A histidine on an exposed β-strand of a bacterial acylphosphatase, with an isoleucine and the long side chains of an arginine and a lysine nearby, marked the site that this nanobody was modelled against. The structures were all computed, and so was every verdict on whether a mutation helped, hurt or left binding alone; nothing was measured.

Target: MIRKHVIVQGHVQGVGFRYYTRGKAERWGLTGYVHNLPDGSVEVEIEGEQAAVARMLAWLQTGPSSAVVAQTRVKDVPVTGESRFSVIH

Starting nanobody: QVQLVETGGGSVQAGDSLTLSCAASERIDSILSIGWYRQVPGKEREPVAALIILYDSANYADSVEGRFTISRDNAKNTMYLRMSSLKPEDTAVYYCAAKYRPNRGTPYLYWGQGTQVTVSS

Backbone model:
């Protein structure tokens, strides 16, 4: 029902971040994608029920235990109707 | 499908500048992001620069920050990579890439054919 675009900054690449994010999205019924950016940050879009999206946003503040999340940047974006959550390489 | 055509590659000397162009078949402002990757033979492609359309902001690998500038011209449907202070380590095939969402689908990276940049000492 809602969709968010998120940039996750910190020590967040090379620590399994994209795969843990997909796992959480699948577990919580979210669709979207996750993608590494050139500067070492991670780009995430998540779409779903408002409560599930809020749960993922909270998790993205910390990420997996091997990650160090310094900050996140969040913006509302239009829903797309995606049927799955994908890791974009 | 987005089609991407790179131009502007060539051979230059260390310290020179070179500008790459990437013409897109879709409007730049309707694409999620456009960027440049490079590949040295025997290594994986690495991201160099991206322009995130949502924020109209550039994102650079540490190895090129301060030397390379990504920009766009929406009227010409073209993105540019201006490369200055070139080093032999910048020698690679440079690929333009676009992250585009087809009709209600998962975003997908579309690739150009690549253009060679060679920097001699």
């Amino acid at each position: 029902m809602i969709r968010k675009h998120v940039i996750v900054q910190g020590h967040v690449q090379g620590v399994g971040f994209r795969y843990y994010t997909r796992g959480k999205a699948e577990r919580w019924g979210l669709t979207g994608y996750v993608h590494n950016l050139p500067d070492g940050s991670v780009e995430v879009e998540i779409e779903g029920e408002q409560a599930a999206v809020a749960r993922m946003l909270a998790w993205l503040q910390t990420g997996p235990s091997s990650a160090v999340v310094a900050q996140t940047r969040v913006k509302d974006v239009p829903v797309t109707g995606e049927s799955r959550f994908s890791v974009i390489h | 499908q987005v089609q991407l055509v790179e131009t502007g590659g060539g051979s230059v000397q260390a310290g020179d500048s070179l500008t790459l162009s990437c013409a897109a078949s879709e409007r730049i402002d309707s694409i999620l992001s456009i960027g440049w990757y490079r590949q040295v033979p025997g290594k994986e492609r690495e991201p160099v620069a991206a322009l995130i359309i949502l924020y109209d902001s550039a994102n650079y690998a540490d190895s090129v920050e301060g030397r390379f500038t990504i920009s766009r011209d929406n009227a010409k449907n073209t993105m540019y990579l201006r490369m200055s202070s070139l080093k032999p380590e910048d020698t690679a095939v440079y690929y333009c890439a676009a992250k585009y969402r087809p009709n209600r689908g998962t975003p997908y990276l579309y690739w150009g054919q690549g253009t060679q940049v060679t920097v001699s000492s």

Residues are numbered sequentially along each chain, not by an antibody scheme. At the start, the nanobody's CDR2 reached from that histidine, target His5, to the target loop carrying Pro38 and Asp39, while CDR3 lay over target Tyr33, His35 and Ile88 and the neighbouring glutamates.

The first design made Y55F in CDR2, where the tyrosine hydrogen-bonded to target His5 and rested against His5, Ile7, Arg73 and Lys75. The predicted effect was negative, and the starting design remained the running best. The complex could not be modelled reliably, so the new contacts were unknown. Since phenylalanine lacks only the hydroxyl, the hydrogen bond probably mattered.

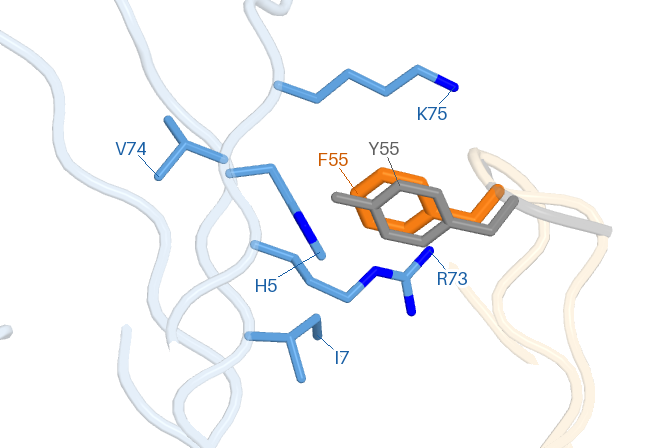
Y55F with target His5, Ile7, Arg73 and Lys75, showing the old side chain in gray, the new one in orange and target residues in blue. Throughout, dashed lines are the polar contacts of just the one model drawn; only those that persist from model to model count as bonds in the text.

N59V replaced a CDR2 asparagine that hydrogen-bonded to both the backbone and the side chain of target Asp39. The predicted effect was neutral, and the mutation was not kept. Valine lay against target Pro38 and Asp39, and binder Lys99 picked up target Ile88, so added packing may have offset the lost hydrogen bonds.

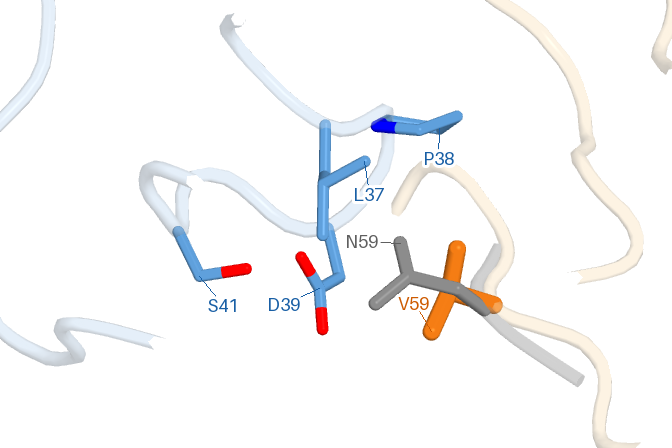
N59V beside target Leu37, Pro38, Asp39 and Ser41.

In CDR3, R104L changed an arginine that only grazed target Thr80, Gly81 and Glu82. Predicted binding hardly moved, and arginine stayed. Leucine settled against Thr80, while binder Asn59 gained contact with target Pro38 and binder Lys99 with target Ile88, but these additions apparently counted for little.

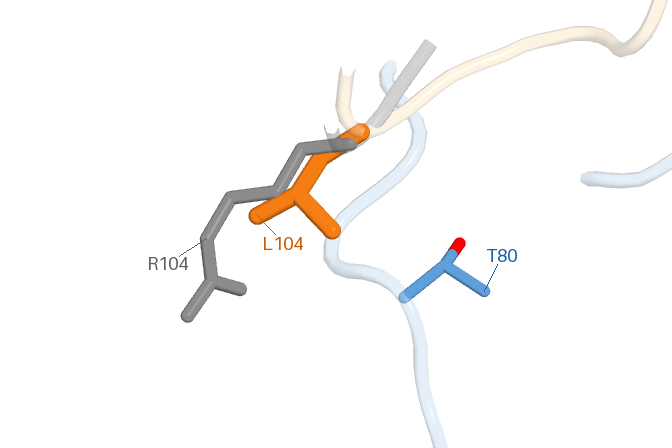
R104L next to target Thr80.

Y55E put a carboxylate in place of the ring lying on target His5, Ile7, Arg73 and Lys75. The predicted effect was strongly negative, and the design was dropped. No dependable pose emerged. Although Arg73 and Lys75 are positively charged, they probably served here as a packing surface for a ring, which glutamate could not supply.

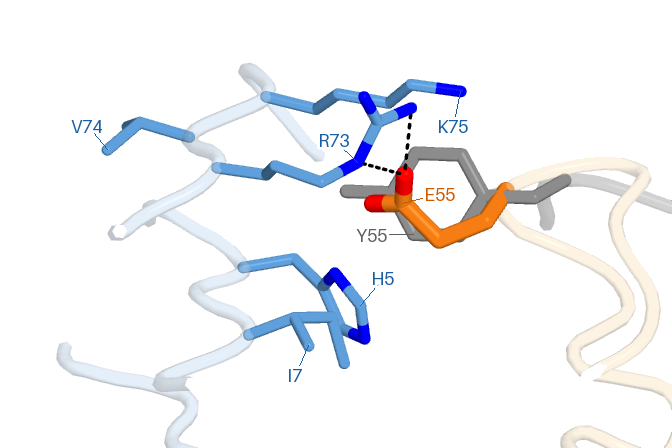
Y55E among target His5, Ile7, Arg73 and Lys75.

Y55W exchanged the same tyrosine, with its hydrogen bond to target His5, for tryptophan. Here the predicted effect was positive, and this design became the running best. Trp55 still hydrogen-bonded to His5 and lay across target Ile7, Arg73, Lys75 and now Val74, while binder Asn59 gained contact with target Pro38. The indole likely suited the site because it combines a broader flat face with an NH that can stand in for the hydroxyl.

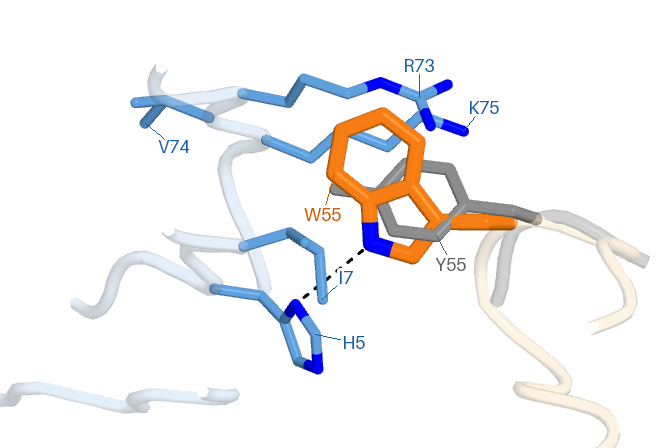
Y55W with target His5, Ile7, Arg73, Val74 and Lys75.

On that background, A50H enlarged a CDR2 alanine that touched target Pro38. It had a large negative predicted effect and was discarded. Histidine reached target Leu37 as well as Pro38, but binder Ile52 lost Leu37, binder Asn59 lost Pro38, and binder Leu54 lost a backbone hydrogen bond to target Lys75. The ring seemed to wedge CDR2 away from a surface that a methyl group fitted closely.

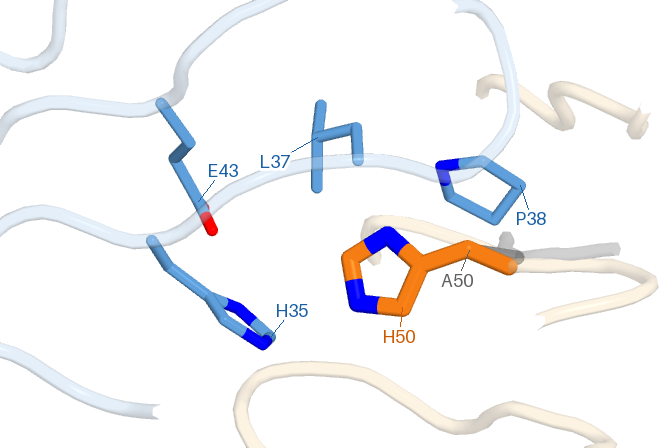
A50H near target His35, Leu37, Pro38 and Glu43.

R101H altered a CDR3 arginine that formed salt bridges with target Glu45 and Glu82 and leaned on Thr80, though it also sat near the like charge of target Arg3. The predicted effect came out negative, so arginine was retained. Histidine merely touched Glu82, and binder Lys99 lost its packing against target His35. Shorter and mostly uncharged, histidine presumably gave up more in salt bridges than it relieved in repulsion.

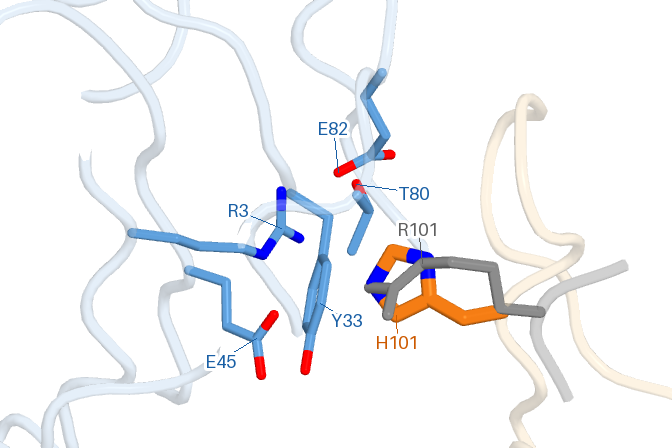
R101H with target Arg3, Glu45, Thr80 and Glu82.

W55T placed a small hydroxyl-bearing residue where the indole had bonded to target His5 and covered Ile7 and Arg73 through Lys75. The predicted effect was strongly negative, and tryptophan stayed. Threonine only brushed Lys75, and a new contact between binder Lys99 and target Ile88 did not compensate. A hydroxyl was apparently of little use without a ring to carry it toward His5 and cover the strands.

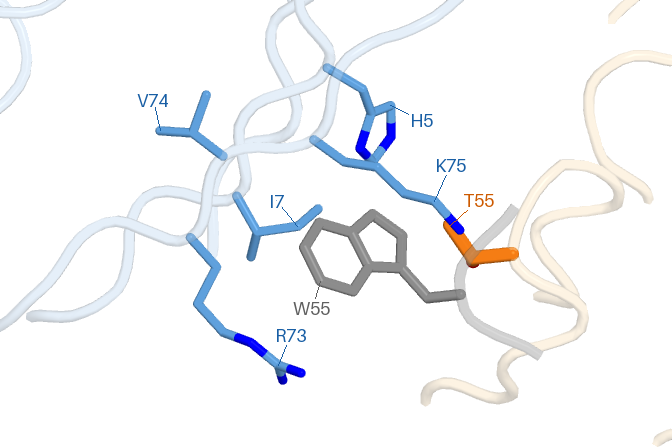
W55T facing target His5, Ile7, Arg73 and Lys75.

W55M offered a long, flexible, nonpolar chain to the patch that the indole covered beside target His5. This design was also rejected, with a sharply negative predicted effect. Its pose was too uncertain to read contacts from, but the result suggested that hydrophobicity was not enough. Of the residues tried here, the two that fared best were both aromatic and able to donate a hydrogen bond.

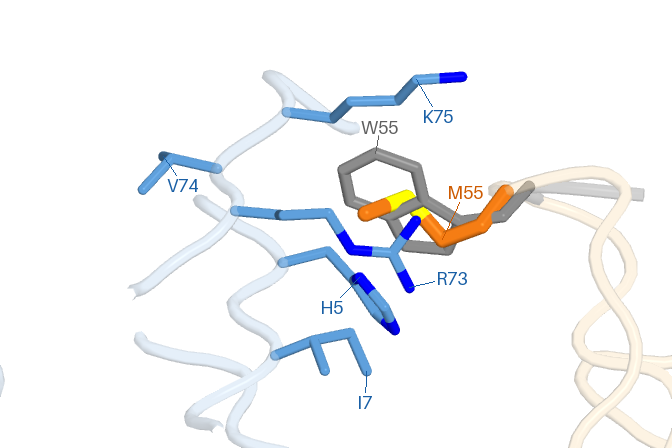
W55M with target His5, Ile7, Arg73, Val74 and Lys75.

In CDR1, I31L swapped an isoleucine with no consistent target contact for its isomer. The predicted effect was strongly positive, and the design, now carrying Leu31 and Trp55, became the running best. Leucine made no lasting contact either, so the contacts did not explain the gain. Moving the side-chain branch might have helped the loop settle, but that is conjecture.

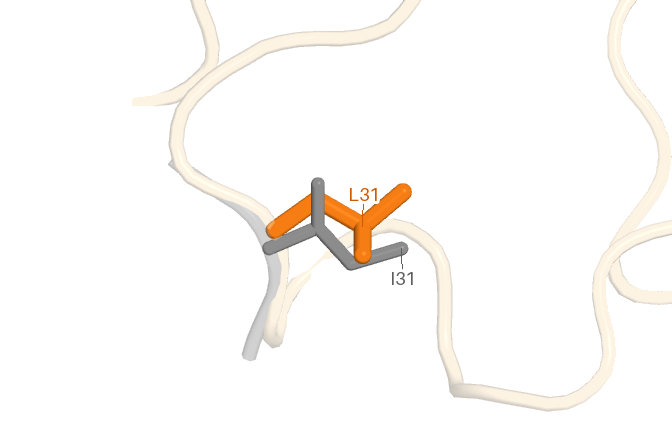
I31L in the binder, with no target residue close enough to be drawn.

R104T shortened the CDR3 arginine that skimmed the target loop from Thr80 to Glu82. The predicted effect was negligible, leaving the running best unchanged. Threonine had no persistent contact with the target. With arginine, leucine and threonine faring alike, this side chain seemed to contribute little.

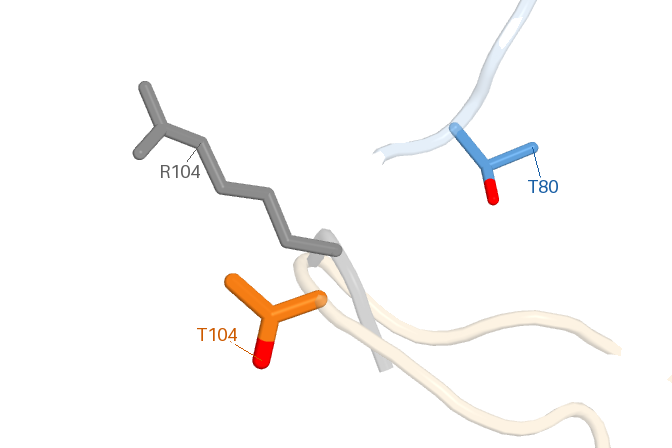
R104T next to target Thr80.

K99L took the charge off a CDR3 lysine that lay along target Tyr33, hydrogen-bonded to His35 and formed a salt bridge with Glu43. Its predicted effect was negative, and it was not carried forward. Leucine packed against target Tyr33 and Ile88 but made neither polar interaction, and binder Pro107 lost contact with Ile88. It probably replaced the lysine's hydrocarbon stem while leaving the work of the amino group undone.

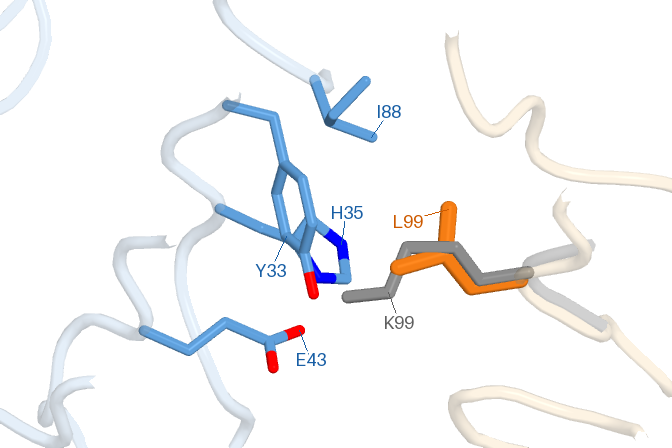
K99L among target Tyr33, His35, Glu43 and Ile88.

G105F added an aromatic ring at a CDR3 glycine in only glancing contact with target Glu82. A large negative predicted effect followed, and glycine was kept. Phenylalanine touched Glu82 just as lightly, so the contacts offered no explanation. The loop may have needed a backbone conformation that glycine adopts more easily.

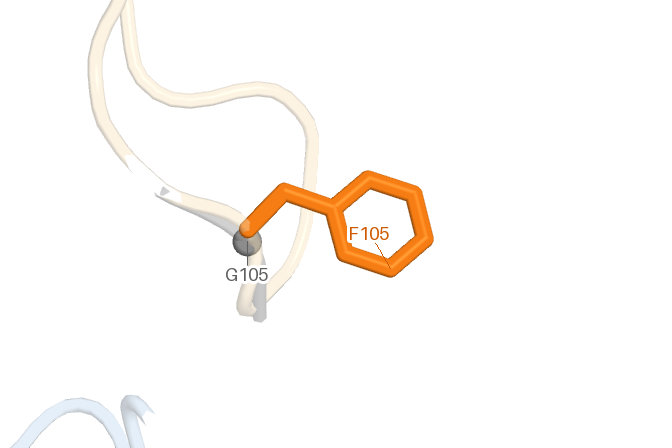
G105F in the binder, with no target residue near enough to appear.

K99R kept the positive charge of the lysine that engaged target Tyr33, His35 and Glu43 but changed its shape. The predicted effect was strongly negative, and lysine remained. Arginine lay against target His35 and Ile88, with neither the hydrogen bond nor the salt bridge. Taken with the leucine result, this suggested that the site called for a compact, precisely placed charge, and that the broad guanidinium group could not take up that position.

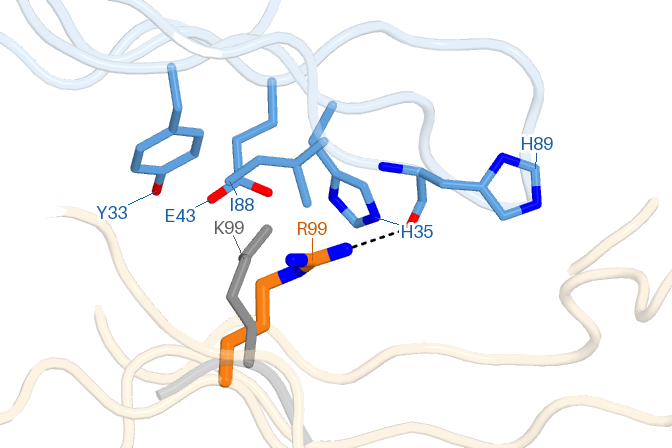
K99R with target Tyr33, His35, Glu43, Ile88 and His89.

N59R put a long cation in place of the asparagine that touched target Pro38 and hydrogen-bonded to Asp39. The predicted effect was neutral, and asparagine stayed. Arginine packed against Asp39 and formed a salt bridge with it, apparently an even trade. As with valine, a different way of meeting this loop served about as well.

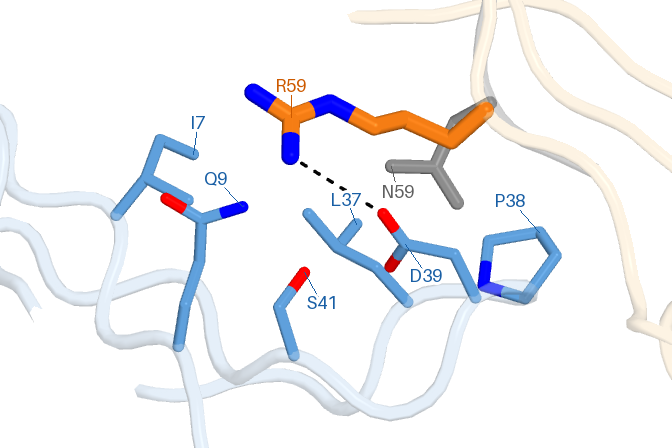
N59R near target Leu37, Pro38, Asp39 and Ser41.

L109T made a CDR3 leucine smaller and more polar; in the running best it only lightly touched target His35 and His89. The predicted effect was heavily negative, and the mutation was set aside. Threonine grazed target Ile88 and His89. Although binder Trp55 gained packing on target His5, binder Lys99 lost target Tyr33, binder Pro107 lost Ile88, and the backbone hydrogen bond between binder Leu54 and target Lys75 disappeared. Such scattered changes suggested that the leucine supported CDR3 and, through it, the seating of the whole nanobody.

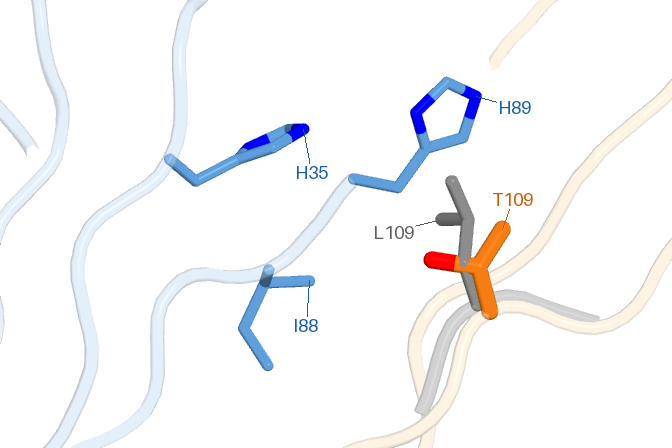
L109T beside target His35, Ile88 and His89.

L54E introduced an acid at a CDR2 leucine that nestled against target His5, Lys75 and Val77 and made a backbone hydrogen bond to Lys75. The predicted effect was strongly negative, so leucine was retained. Glutamate kept the backbone bond and the packing on Lys75 and Val77, and even added a salt bridge to Lys75. It lost contact with His5, though binder Trp55 gained packing there. Stripping water from a carboxylate on this partly nonpolar patch probably cost more than the salt bridge returned.

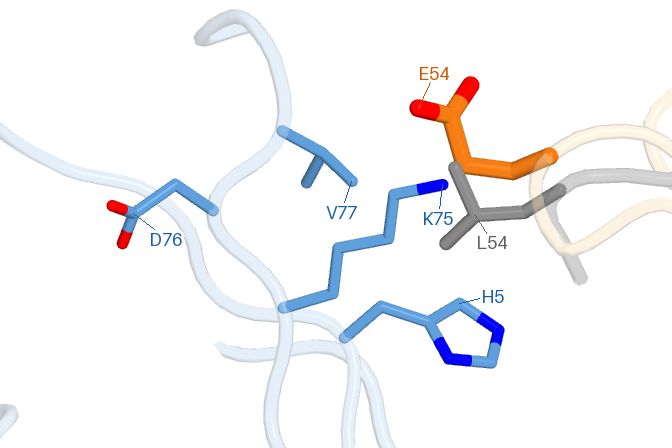
L54E with target His5, Lys75, Asp76 and Val77.

The best design overall carried I31L and Y55W. Its predicted binding was far better than that of the start, and its interface was modelled with confidence.

Final nanobody: QVQLVETGGGSVQAGDSLTLSCAASERIDSLLSIGWYRQVPGKEREPVAALIILWDSANYADSVEGRFTISRDNAKNTMYLRMSSLKPEDTAVYYCAAKYRPNRGTPYLYWGQGTQVTVSS

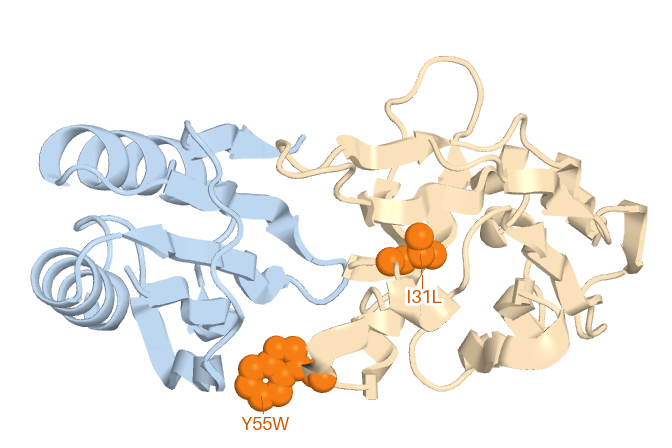
The whole final complex, with the target in pale blue, the binder in pale orange and the side chains changed by I31L and Y55W as orange spheres.

For this target, the predictions favored a CDR2 with a large, hydrogen-bonding aromatic at position 55, best of all tryptophan, facing target His5, and a nonpolar leucine at 54. Binder Ala50 and framework Pro47 fitted against target Pro38, while position 59 accepted asparagine, valine or arginine opposite target Asp39. In CDR3 they favored Lys99 for target His35 and Glu43 and Arg101 for target Glu45 and Glu82. Binder Pro107 and CDR1 Leu32 also lay against target Tyr33, though neither was varied. Leu31, Gly105 and Leu109 were preferred despite little or no direct contact, whereas position 104 was tolerant. The predictions argued against adding bulk at 50 or 105, shrinking 109 to a polar residue, replacing the cations at 99 and 101, even with arginine at 99, and putting acids at 54 or 55 simply because the target has positive charges nearby.